Side-chain chemistry at the interface of an antibody Fv and a Bacteroidota polyketide cyclase family protein

The starting design is an antibody Fv that lies across several strands, the adjoining loops and a helix of its target, a Bacteroidota protein of the polyketide cyclase / dehydrase and lipid transport family. All structures and binding effects here are computed rather than measured, and may be mistaken.

Target sequence: MLQLDTVIELPVSSHEVWAELTDFSKYPSWNPLITSVSGNWQVGNTVTITQNGVDSLSEVLVVKPGKELRWGGRICSGWLFDGEHYFLLTQNGDGTTTVVHGEKFTGVLVPLMEAKLMKAAKSGLMAMNEAFSKRFS

Starting design: VH: EVQLQQSGAELVKAGASVKLSCPASGLPSYSFISHWVKQRPEQGLEWIGRINPSNGAAKFDPKFQGKATITADTSSNTAYLQLSSLTSEDTAVYYCARAYQIFLGYWGQGTTLTVSS VL: DIQMTQSSSSFSVSLGDRVTITCKATEDIFVFLAWYQQKPGSAPRLLISGATYLETGVPSRFSGSGSGKDYTLSITSLQTEDVATYYCQQARKLPYTFGGGTKLEIK

The predicted pose of the binder on its target:
């Protein structure tokens, strides 16, 4: 199992962050990592996500308004390679919101991932974080 | 280029108050939270508090409640630290820092405060 | 409040050494950990954010690791410019807190 986490802080409430995070129709206009999101976003449904120019089918895993958005996709059979992408929101007492933005990889193929791939994956999360932060300026 | 140019050294008598300033420029818009950090001579770093300039809300370490006040002027992109009822324990270098993501990524050069009896 | 403990206040080191500095939190701080480098007369410099992310301009000989309560900063081939005091800092809960610092000294 391999997990990549990044963290940012935003100048607005968790509900405001949630509203922007889940406005998927605007992703093509600002998001350098996830350029398209479609489908009915309810837990258990299958949705289509374009990440790093690659289309994939993903399952919606968690939708907790103002707290957690999570989806997962099977790259192969689930025991070979699974990926999860998630956002954890925490409302702070000073009107800001802390966002943990991460990805988790599991399966027997995970040990075959090169260090270059993991470094590139972390860079993608950071690029989205910067672009997302600018939306609240 | 990023610049946090703190106000100059201060020599102040015990019992008085002082207000330190930290004008900033060249920062990206996502770096909006201002922090203040204390470092006594030959000692470690102590977090004093921070301010969200968007709404003026400040948060402090409990040990600085009543001692420190943090304010911001968004038009000049300047954060201020005011210390009241000064004692010898307040003699230190005071750093301002601006958030990079959630951490202290941009630092001023520090302002030395000396409290005389 | 979350307390941060760096178990060694100083290390005597030689150029080229592998150096490991540890930091322990009283609570799980997840990824809310940073490492700072401070040289005498200068402000601290952010080296590592999110426990493991090496900041721009920081040499690749530095690395961060750890999770939960236990975190490590490593330098794989010590250079003269790495002689400094290193602080960990948690940002999981207010108030933010620093470790006591670990000073590297050349033998």
């Amino acid at each position: 199992m391999l997990q990549l986490d990044t963290v940012i802080e935003l100048p607005v409430s968790s509900h405001e962050v949630w509203a922007e995070l889940t406005d998927f129709s605007k992703y093509p206009s600002w998001n350098p990592l996830i350029t398209s999101v479609s489908g009915n976003w309810q837990v258990g449904n299958t949705v289509t996500i374009t990440q790093n120019g690659v289309d994939s089918l993903s399952e919606v895993l968690v939708v907790k308004p103002g707290k957690e958005l999570r989806w997962g996709g099977r790259i192969c059979s689930g025991w070979l390679f699974d990926g999860e992408h998630y956002f954890l929101l925490t409302q702070n007492g000073d009107g800001t919101t802390t966002v943990v933005h991460g990805e988790k990889f599991t399966g027997v193929l995970v040990p075959l991932m090169e260090a270059k791939l993991m470094k590139a994956a972390k860079s993608g999360l950071m690029a989205m974080n910067e672009a997302f932060s600018k939306r609240f300026s | 280029e990023v610049q946090l140019q703190q106000s100059g050294a201060e020599l102040v008598k015990a019992g008085a108050s002082v207000k330190l300033s930290c004008p900033a420029s060249g920062l990206p818009s996502y770096s909006f939270i201002s922090h203040w950090v204390k470092q006594r001579p030959e000692q470690g770093l102590e977090w004093i508090g921070r301010i969200n300039p968007s709404n003026g809300a400040a948060k402090f370490d409990p040990k600085f409640q009543g001692k420190a006040t943090i304010t911001a002027d968004t038009s000049s992109n300047t954060a201020y630290l005011q210390l009241s009822s000064l004692t010898s324990e307040d003699t230190a270098v005071y750093y301002c820092a601006r958030a990079y993501q959630i951490f202290l990524g941009y630092w001023g050069q520090g302002t030395t405060l000396t409290v005389s009896s | 409040d979350i307390q941060m403990t760096q178990s060694s206040s100083s290390f005597s080191v030689s150029l080229g050494d592998r150096v490991t500095i540890t930091c322990k939190a009283t609570e799980d701080i997840f990824v809310f950990l940073a490492w700072y480098q401070q040289k005498p007369g200068s402000a601290p410099r952010l080296l590592i954010s999110g426990a493991t992310y090496l900041e721009t301009g920081v040499p690749s000989r530095f690395s961060g690791s750890g999770s939960g309560k236990d975190y490590t900063l490593s330098i794989t081939s010590l250079q003269t410019e790495d002689v400094a005091t290193y602080y960990c800092q948690q940002a999981r809960k207010l108030p933010y807190t620093f470790g006591g610092g670990t000073k590297l000294e050349i033998k």

Binder residues carry H: for the heavy chain or L: for the light, and unprefixed residues are the target's. Numbering is sequential along each chain.

CDR-H2 meets an acidic patch, where H:Arg50 forms salt bridges with Glu9 and Asp94, and H:Asn52 and H:Asn55 hydrogen-bond to the Asp94 backbone. CDR-H3 lies along the strand from Val7 to Glu9, and CDR-H1 reaches Pro11, Ser133 and Ser137. CDR-L1 covers Val7, Thr98 and Val100, while CDR-L2 touches the helix at Lys122. Each mutant is built on the running best, initially this design.

The first mutant changes H:Ser54 to Ile and H:Phe103 to Tyr, and the prediction is a large impairment. Beforehand, the CDR-H2 serine only grazes Pro11, and the CDR-H3 phenylalanine has no stable contact. The mutant cannot be placed reliably on the target, and such sparse earlier contacts do not explain why.

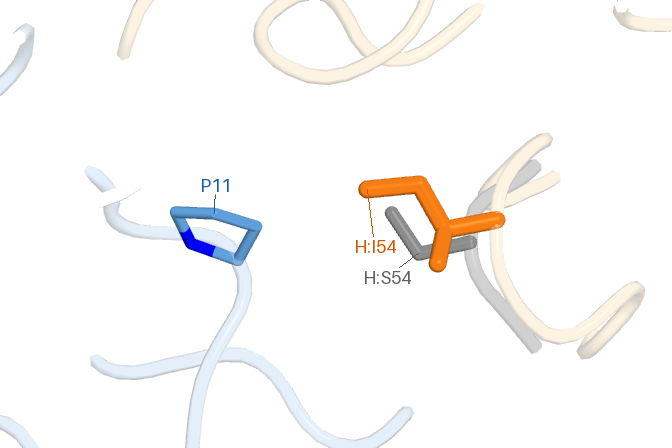
H:Ser54 to Ile beside Pro11, overlaid on the earlier pose, with the old side chain gray, the new one orange and the target blue. Dashes in these pictures mark polar contacts in a single prediction; the text counts only contacts that most of the models share.

As for H:Ala57 to His with H:Gln101 to Leu, the binder is predicted to end up binding far worse. The CDR-H2 alanine rests against Asp94, and the CDR-H3 glutamine against Ile8 and Met126, but the mutant has no dependable pose. Histidine may crowd the Asp94 loop, or leucine may lack a useful polar group.

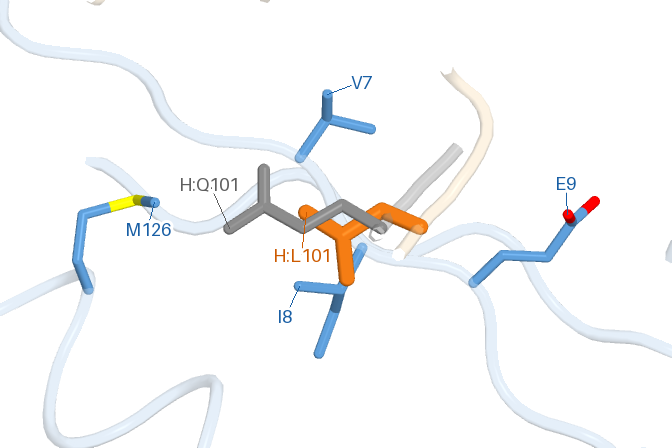
H:Gln101 to Leu, overlaid on the earlier pose, with Val7, Ile8, Glu9 and Met126.

Changing H:Ser29 to Ala and L:Tyr53 to Val produces much looser predicted binding than the running best. The edits remove a CDR-H1 hydroxyl that bonds to Ser137 and a CDR-L2 ring that lies against Lys122. No trustworthy pose remains, though a short valine would plausibly struggle to cover the lysine as tyrosine does.

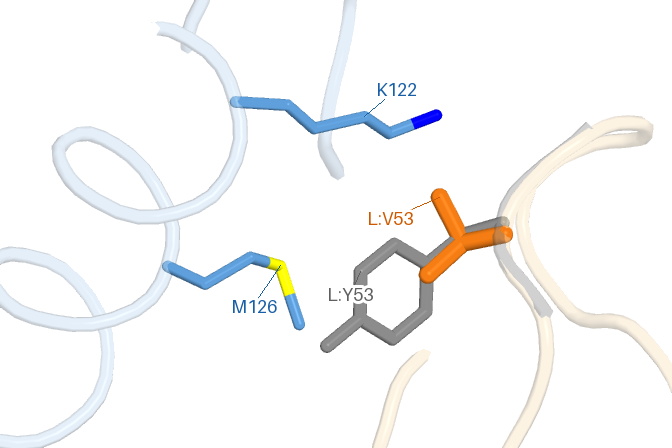
L:Tyr53 to Val, overlaid on the earlier pose, with Lys122 and Met126.

The mutant combining H:Tyr30 to Lys with H:Ala57 to Val is predicted to enhance binding. In CDR-H1, tyrosine's contact with Ser133 gives way to a lysine that only brushes Pro11 and Phe136, while valine keeps alanine's contact with Asp94. Nearby, H:Pro28 and H:Ser31 gain Ser137 and H:Ile33 gains Glu9, although H:Phe32 loses Leu10 and Pro11, and L:Phe32 loses Val100. The benefit may therefore lie in a resettling of CDR-H1. Both edits are carried forward.

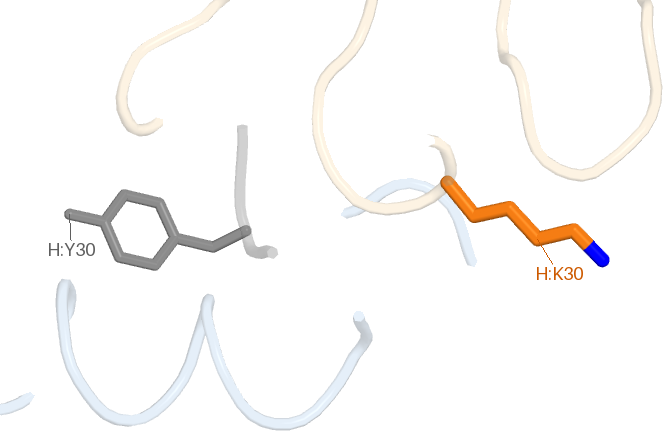
H:Tyr30 to Lys, with the old binder overlaid on the new pose and no target residue near enough to draw.

With H:Ile33 to Asn, H:Arg50 to Asp and H:Gln101 to Met, the mutant is computed to bind far less strongly than the running best. In the parent, the isoleucine touches Glu9 and Thr96, the arginine pairs with Glu9 and Asp94, and the glutamine lies on Ile8 with its backbone bonded to that of Glu9. The mutant has no credible pose. Placing a carboxylate between two target acids is the likeliest fault, although that edit is not tested alone.

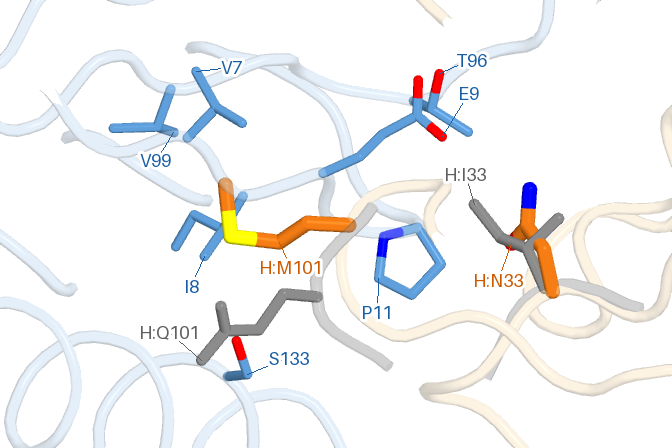
H:Gln101 to Met and H:Ile33 to Asn, overlaid on the earlier pose, near Ile8, Glu9, Pro11 and Thr96.

The edits H:Lys30 to Phe, H:Ser31 to His and H:Asn52 to Thr amount to a probable large impairment. Lysine is marginal to the interface and serine touches Ser137, but the CDR-H2 asparagine sits against Pro11 and Thr96 and bonds to the Asp94 backbone. The shorter threonine may not reach that far, though the mutant's placement is too uncertain to tell.

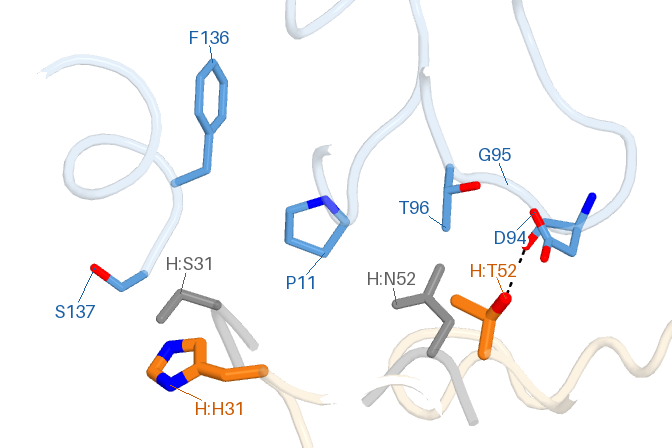
H:Asn52 to Thr and H:Ser31 to His, near Pro11, Asp94, Thr96 and Ser137.

As for H:Ser29 to Pro with H:Ser31 to Arg, the binder is expected to bind better. Neither serine nor proline at H:29 holds a steady contact, while H:31 trades Ser137 for Lys134 on the helix. Arginine and lysine share a charge, so this contact presumably uses their long hydrocarbon stems. Proline may also stiffen CDR-H1. Both edits join the running best.

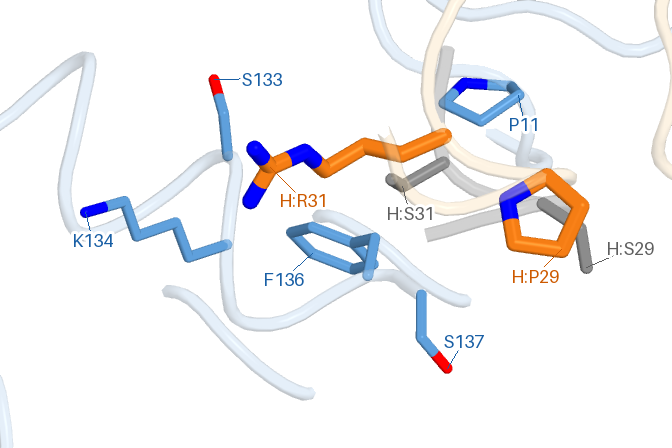
H:Ser31 to Arg and H:Ser29 to Pro, near Ser133, Lys134, Phe136 and Ser137.

Changing H:Val57 to Pro and L:Phe32 to Tyr produces much looser modelled binding. Proline still touches Asp94, but the hydrogen bonds from H:Arg50 to Thr96 and from H:Asn55 to the Asp94 backbone disappear, suggesting a distorted CDR-H2. In CDR-L1, tyrosine keeps Val7 and Thr98 but loses Val100, whose nonpolar surface may not suit a hydroxyl.

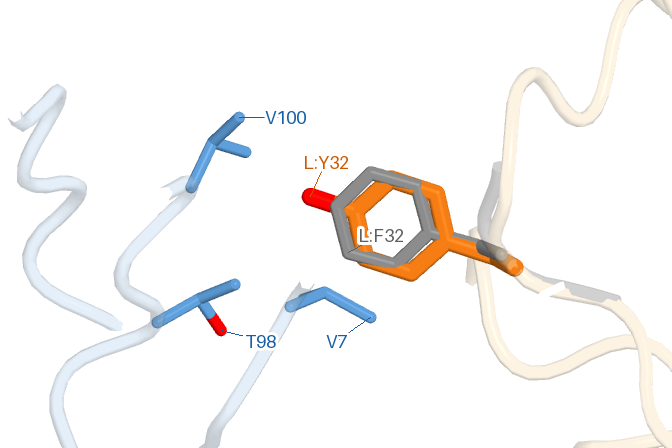
L:Phe32 to Tyr, with Val7, Thr98 and Val100.

For H:Arg31 to Trp with H:Val57 to Asp, the prediction is sharply reduced binding. Tryptophan retains Lys134, adds Ser133 and Ser137, and bonds to the Ser133 backbone. Aspartate, like valine, sits against Asp94, but now brings two negative charges together. That repulsion may outweigh anything the tryptophan adds, a reminder that broader contact need not make a better design.

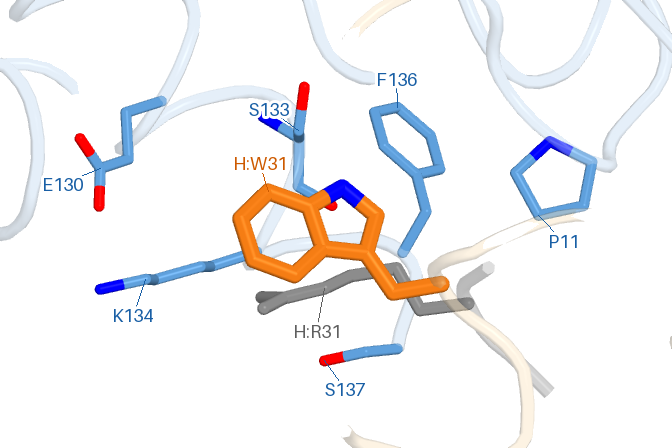
H:Arg31 to Trp, near Ser133, Lys134, Phe136 and Ser137.

With L:Thr52 to Ile and L:Leu54 to Glu, both in CDR-L2, the mutant is computed to bind more strongly than the running best. Isoleucine gives up threonine's hydrogen bond to Lys122 and only skims that residue, but glutamate forms a salt bridge with it where leucine had no stable contact. Between them, L:Tyr53 gains Asp5 and Thr6, including a hydrogen bond to the Asp5 backbone. The charge pair and the better seated tyrosine plausibly account for the gain, and both edits are kept.

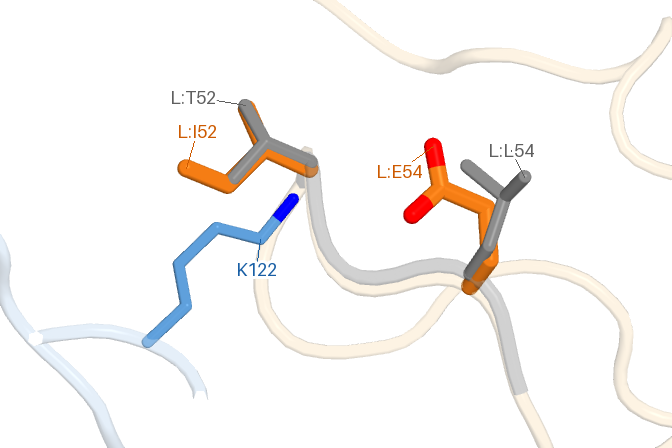
L:Thr52 to Ile and L:Leu54 to Glu, with Lys122.

The edits H:Val57 to Leu and H:Gln101 to Tyr are a probable impairment. Leucine stays against Asp94, and tyrosine keeps Ile8 while reaching Asn129 and hydrogen-bonding to Glu130. These contacts do not explain the decline, although either larger side chain might fit with some strain.

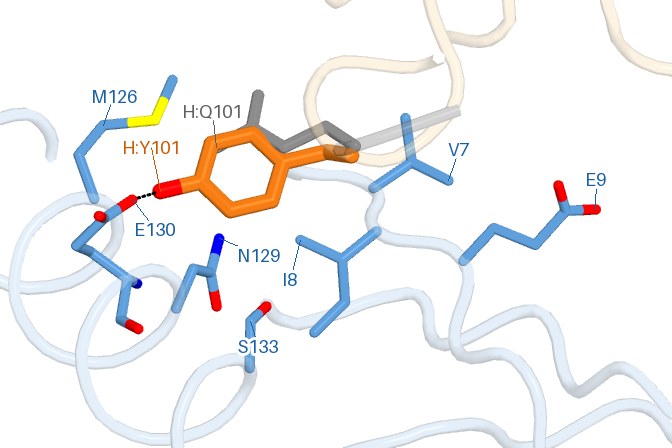
H:Gln101 to Tyr, near Ile8, Met126, Asn129 and Glu130.

As for H:Lys30 to Asp, H:Tyr100 to His and L:Val31 to Tyr, the binder is predicted to bind far worse. Aspartate, like lysine, only grazes Pro11, and the CDR-H3 histidine hydrogen-bonds to Glu130 where tyrosine leaned on it. In CDR-L1, valine's contacts with Asp5 and Val7 become glancing ones with Gln3 and Asp5. Although H:Lys59 gains Gly93, L:Phe30 loses Asp5 and Val100, and L:Tyr53 no longer rests on Asp5. The bulky new tyrosine may be lifting the light chain off the strands.

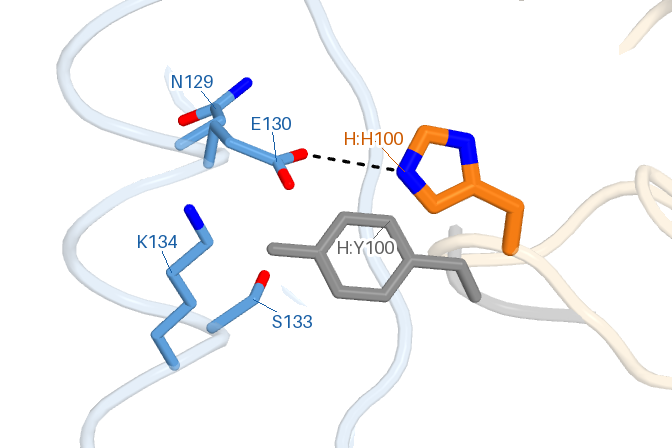
H:Tyr100 to His, with Asn129, Glu130, Ser133 and Lys134.

Changing L:Phe30 to Val and L:Glu54 to Leu produces looser predicted binding than the running best. The CDR-L1 phenylalanine spans Asp5 and Val100, whereas valine scarcely reaches Asp5, and neighbouring L:Val31 loses Val7. Restoring leucine also removes the salt bridge to Lys122. Either loss could account for the result.

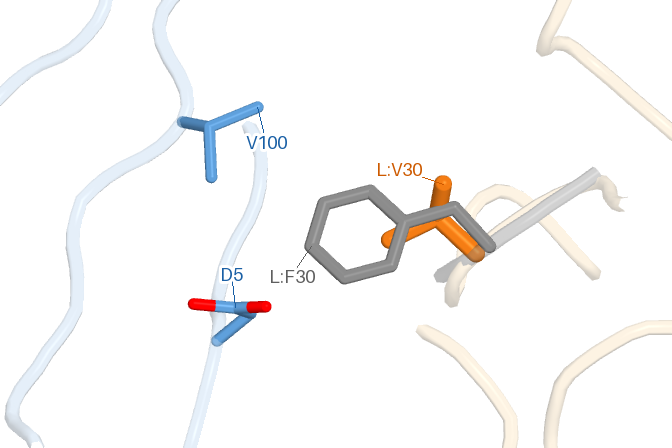
L:Phe30 to Val, with Asp5 and Val100.

For H:Tyr100 to Ile with L:Phe32 to Trp, the prediction is essentially unchanged binding. Isoleucine loses Glu130, while tryptophan keeps Val7 and Thr98 and extends to Val100. Contacts elsewhere also shift both ways, with H:Gln101 gaining Met126 and H:Phe103 losing Val7, among others. Gains and losses may cancel, and neither edit is kept.

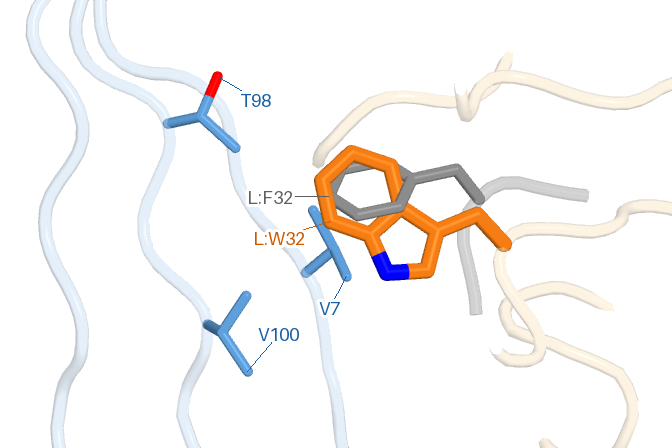
L:Phe32 to Trp, with Val7, Thr98 and Val100.

With H:Arg31 to Lys, L:Phe32 to His and L:Tyr53 to Asp, the mutant is computed to bind far less strongly than the running best. In the parent, arginine touches Lys134 and Ser137, phenylalanine covers Val7 and Thr98, and tyrosine bridges from Asp5 and Thr6 to Lys122 and Met126. No reliable pose emerges for the mutant. Aspartate would remove that bridging ring and put an acid near Asp5, which may be the main cost, though the other edits could contribute.

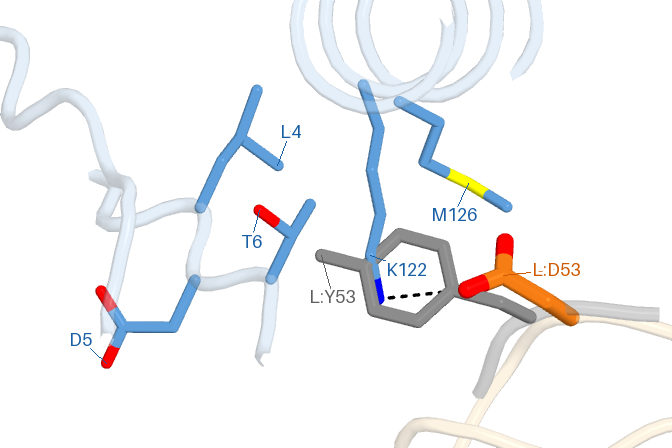
L:Tyr53 to Asp, with Leu4, Asp5, Thr6, Lys122 and Met126.

The CDR-H3 edits H:Ala99 to Ile, H:Tyr100 to Arg and H:Ile102 to His are a probable improvement. The new isoleucine reaches Glu9 where alanine had no lasting contact, arginine turns simple contact with Glu130 into a salt bridge, and histidine adds Ile8 to Val7 and Glu9. Elsewhere H:Pro29 gains Ser137, H:Ile33 gains Glu9, H:Gln101 leaves Ile8, and H:Arg31 exchanges Lys134 and Ser137 for a bond to the Phe136 backbone. Matched charge and fuller coverage of the strand may both help, and all three edits are kept.

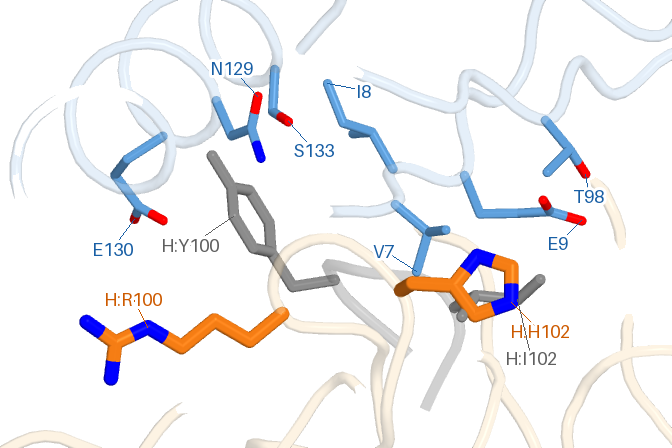
H:Ile102 to His and H:Tyr100 to Arg, near Val7, Ile8, Glu9 and Glu130.

This last mutant is the best design overall, with a confidently modelled interface and far better predicted binding than the start. It carries H:Ser29 to Pro, H:Tyr30 to Lys, H:Ser31 to Arg, H:Ala57 to Val, H:Ala99 to Ile, H:Tyr100 to Arg, H:Ile102 to His, L:Thr52 to Ile and L:Leu54 to Glu.

Final design: VH: EVQLQQSGAELVKAGASVKLSCPASGLPPKRFISHWVKQRPEQGLEWIGRINPSNGVAKFDPKFQGKATITADTSSNTAYLQLSSLTSEDTAVYYCARIRQHFLGYWGQGTTLTVSS VL: DIQMTQSSSSFSVSLGDRVTITCKATEDIFVFLAWYQQKPGSAPRLLISGAIYEETGVPSRFSGSGSGKDYTLSITSLQTEDVATYYCQQARKLPYTFGGGTKLEIK

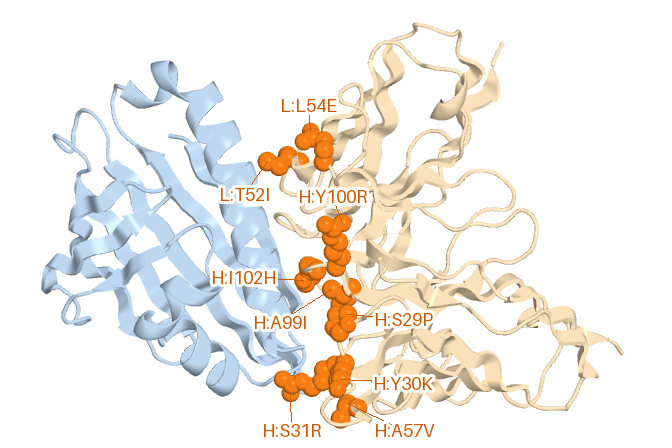
The final complex, with the target pale blue, the binder pale orange and side chains that differ from the start as orange spheres.

Because every mutant combines edits, preferences at single positions remain inferences. The predictions favor opposite charges facing the target's charged residues: arginine at H:50 for Glu9 and Asp94, arginine at H:100 for Glu130, and glutamate at L:54 for Lys122. They also favor amides at H:52 and H:55 for the Asp94 backbone, and glutamine at H:101, which in the final design bonds to Asn129, Glu130 and the backbones of Glu9 and Met126. Along the strands they favor aromatic rings at L:30, L:32 and L:53, a compact valine at L:31, isoleucine at H:99 and histidine at H:102. Valine at H:57 suits the Asp94 loop, and proline at H:29 with arginine at H:31 suits the end of the helix.

The predictions disfavor acids beside Asp5, Glu9 or Asp94, proline or anything larger than valine at H:57, and small replacements for the rings at L:30 and L:53. They also give no support to adding aromatic bulk at H:31, H:101 or L:31, even where the new ring touches more of the target.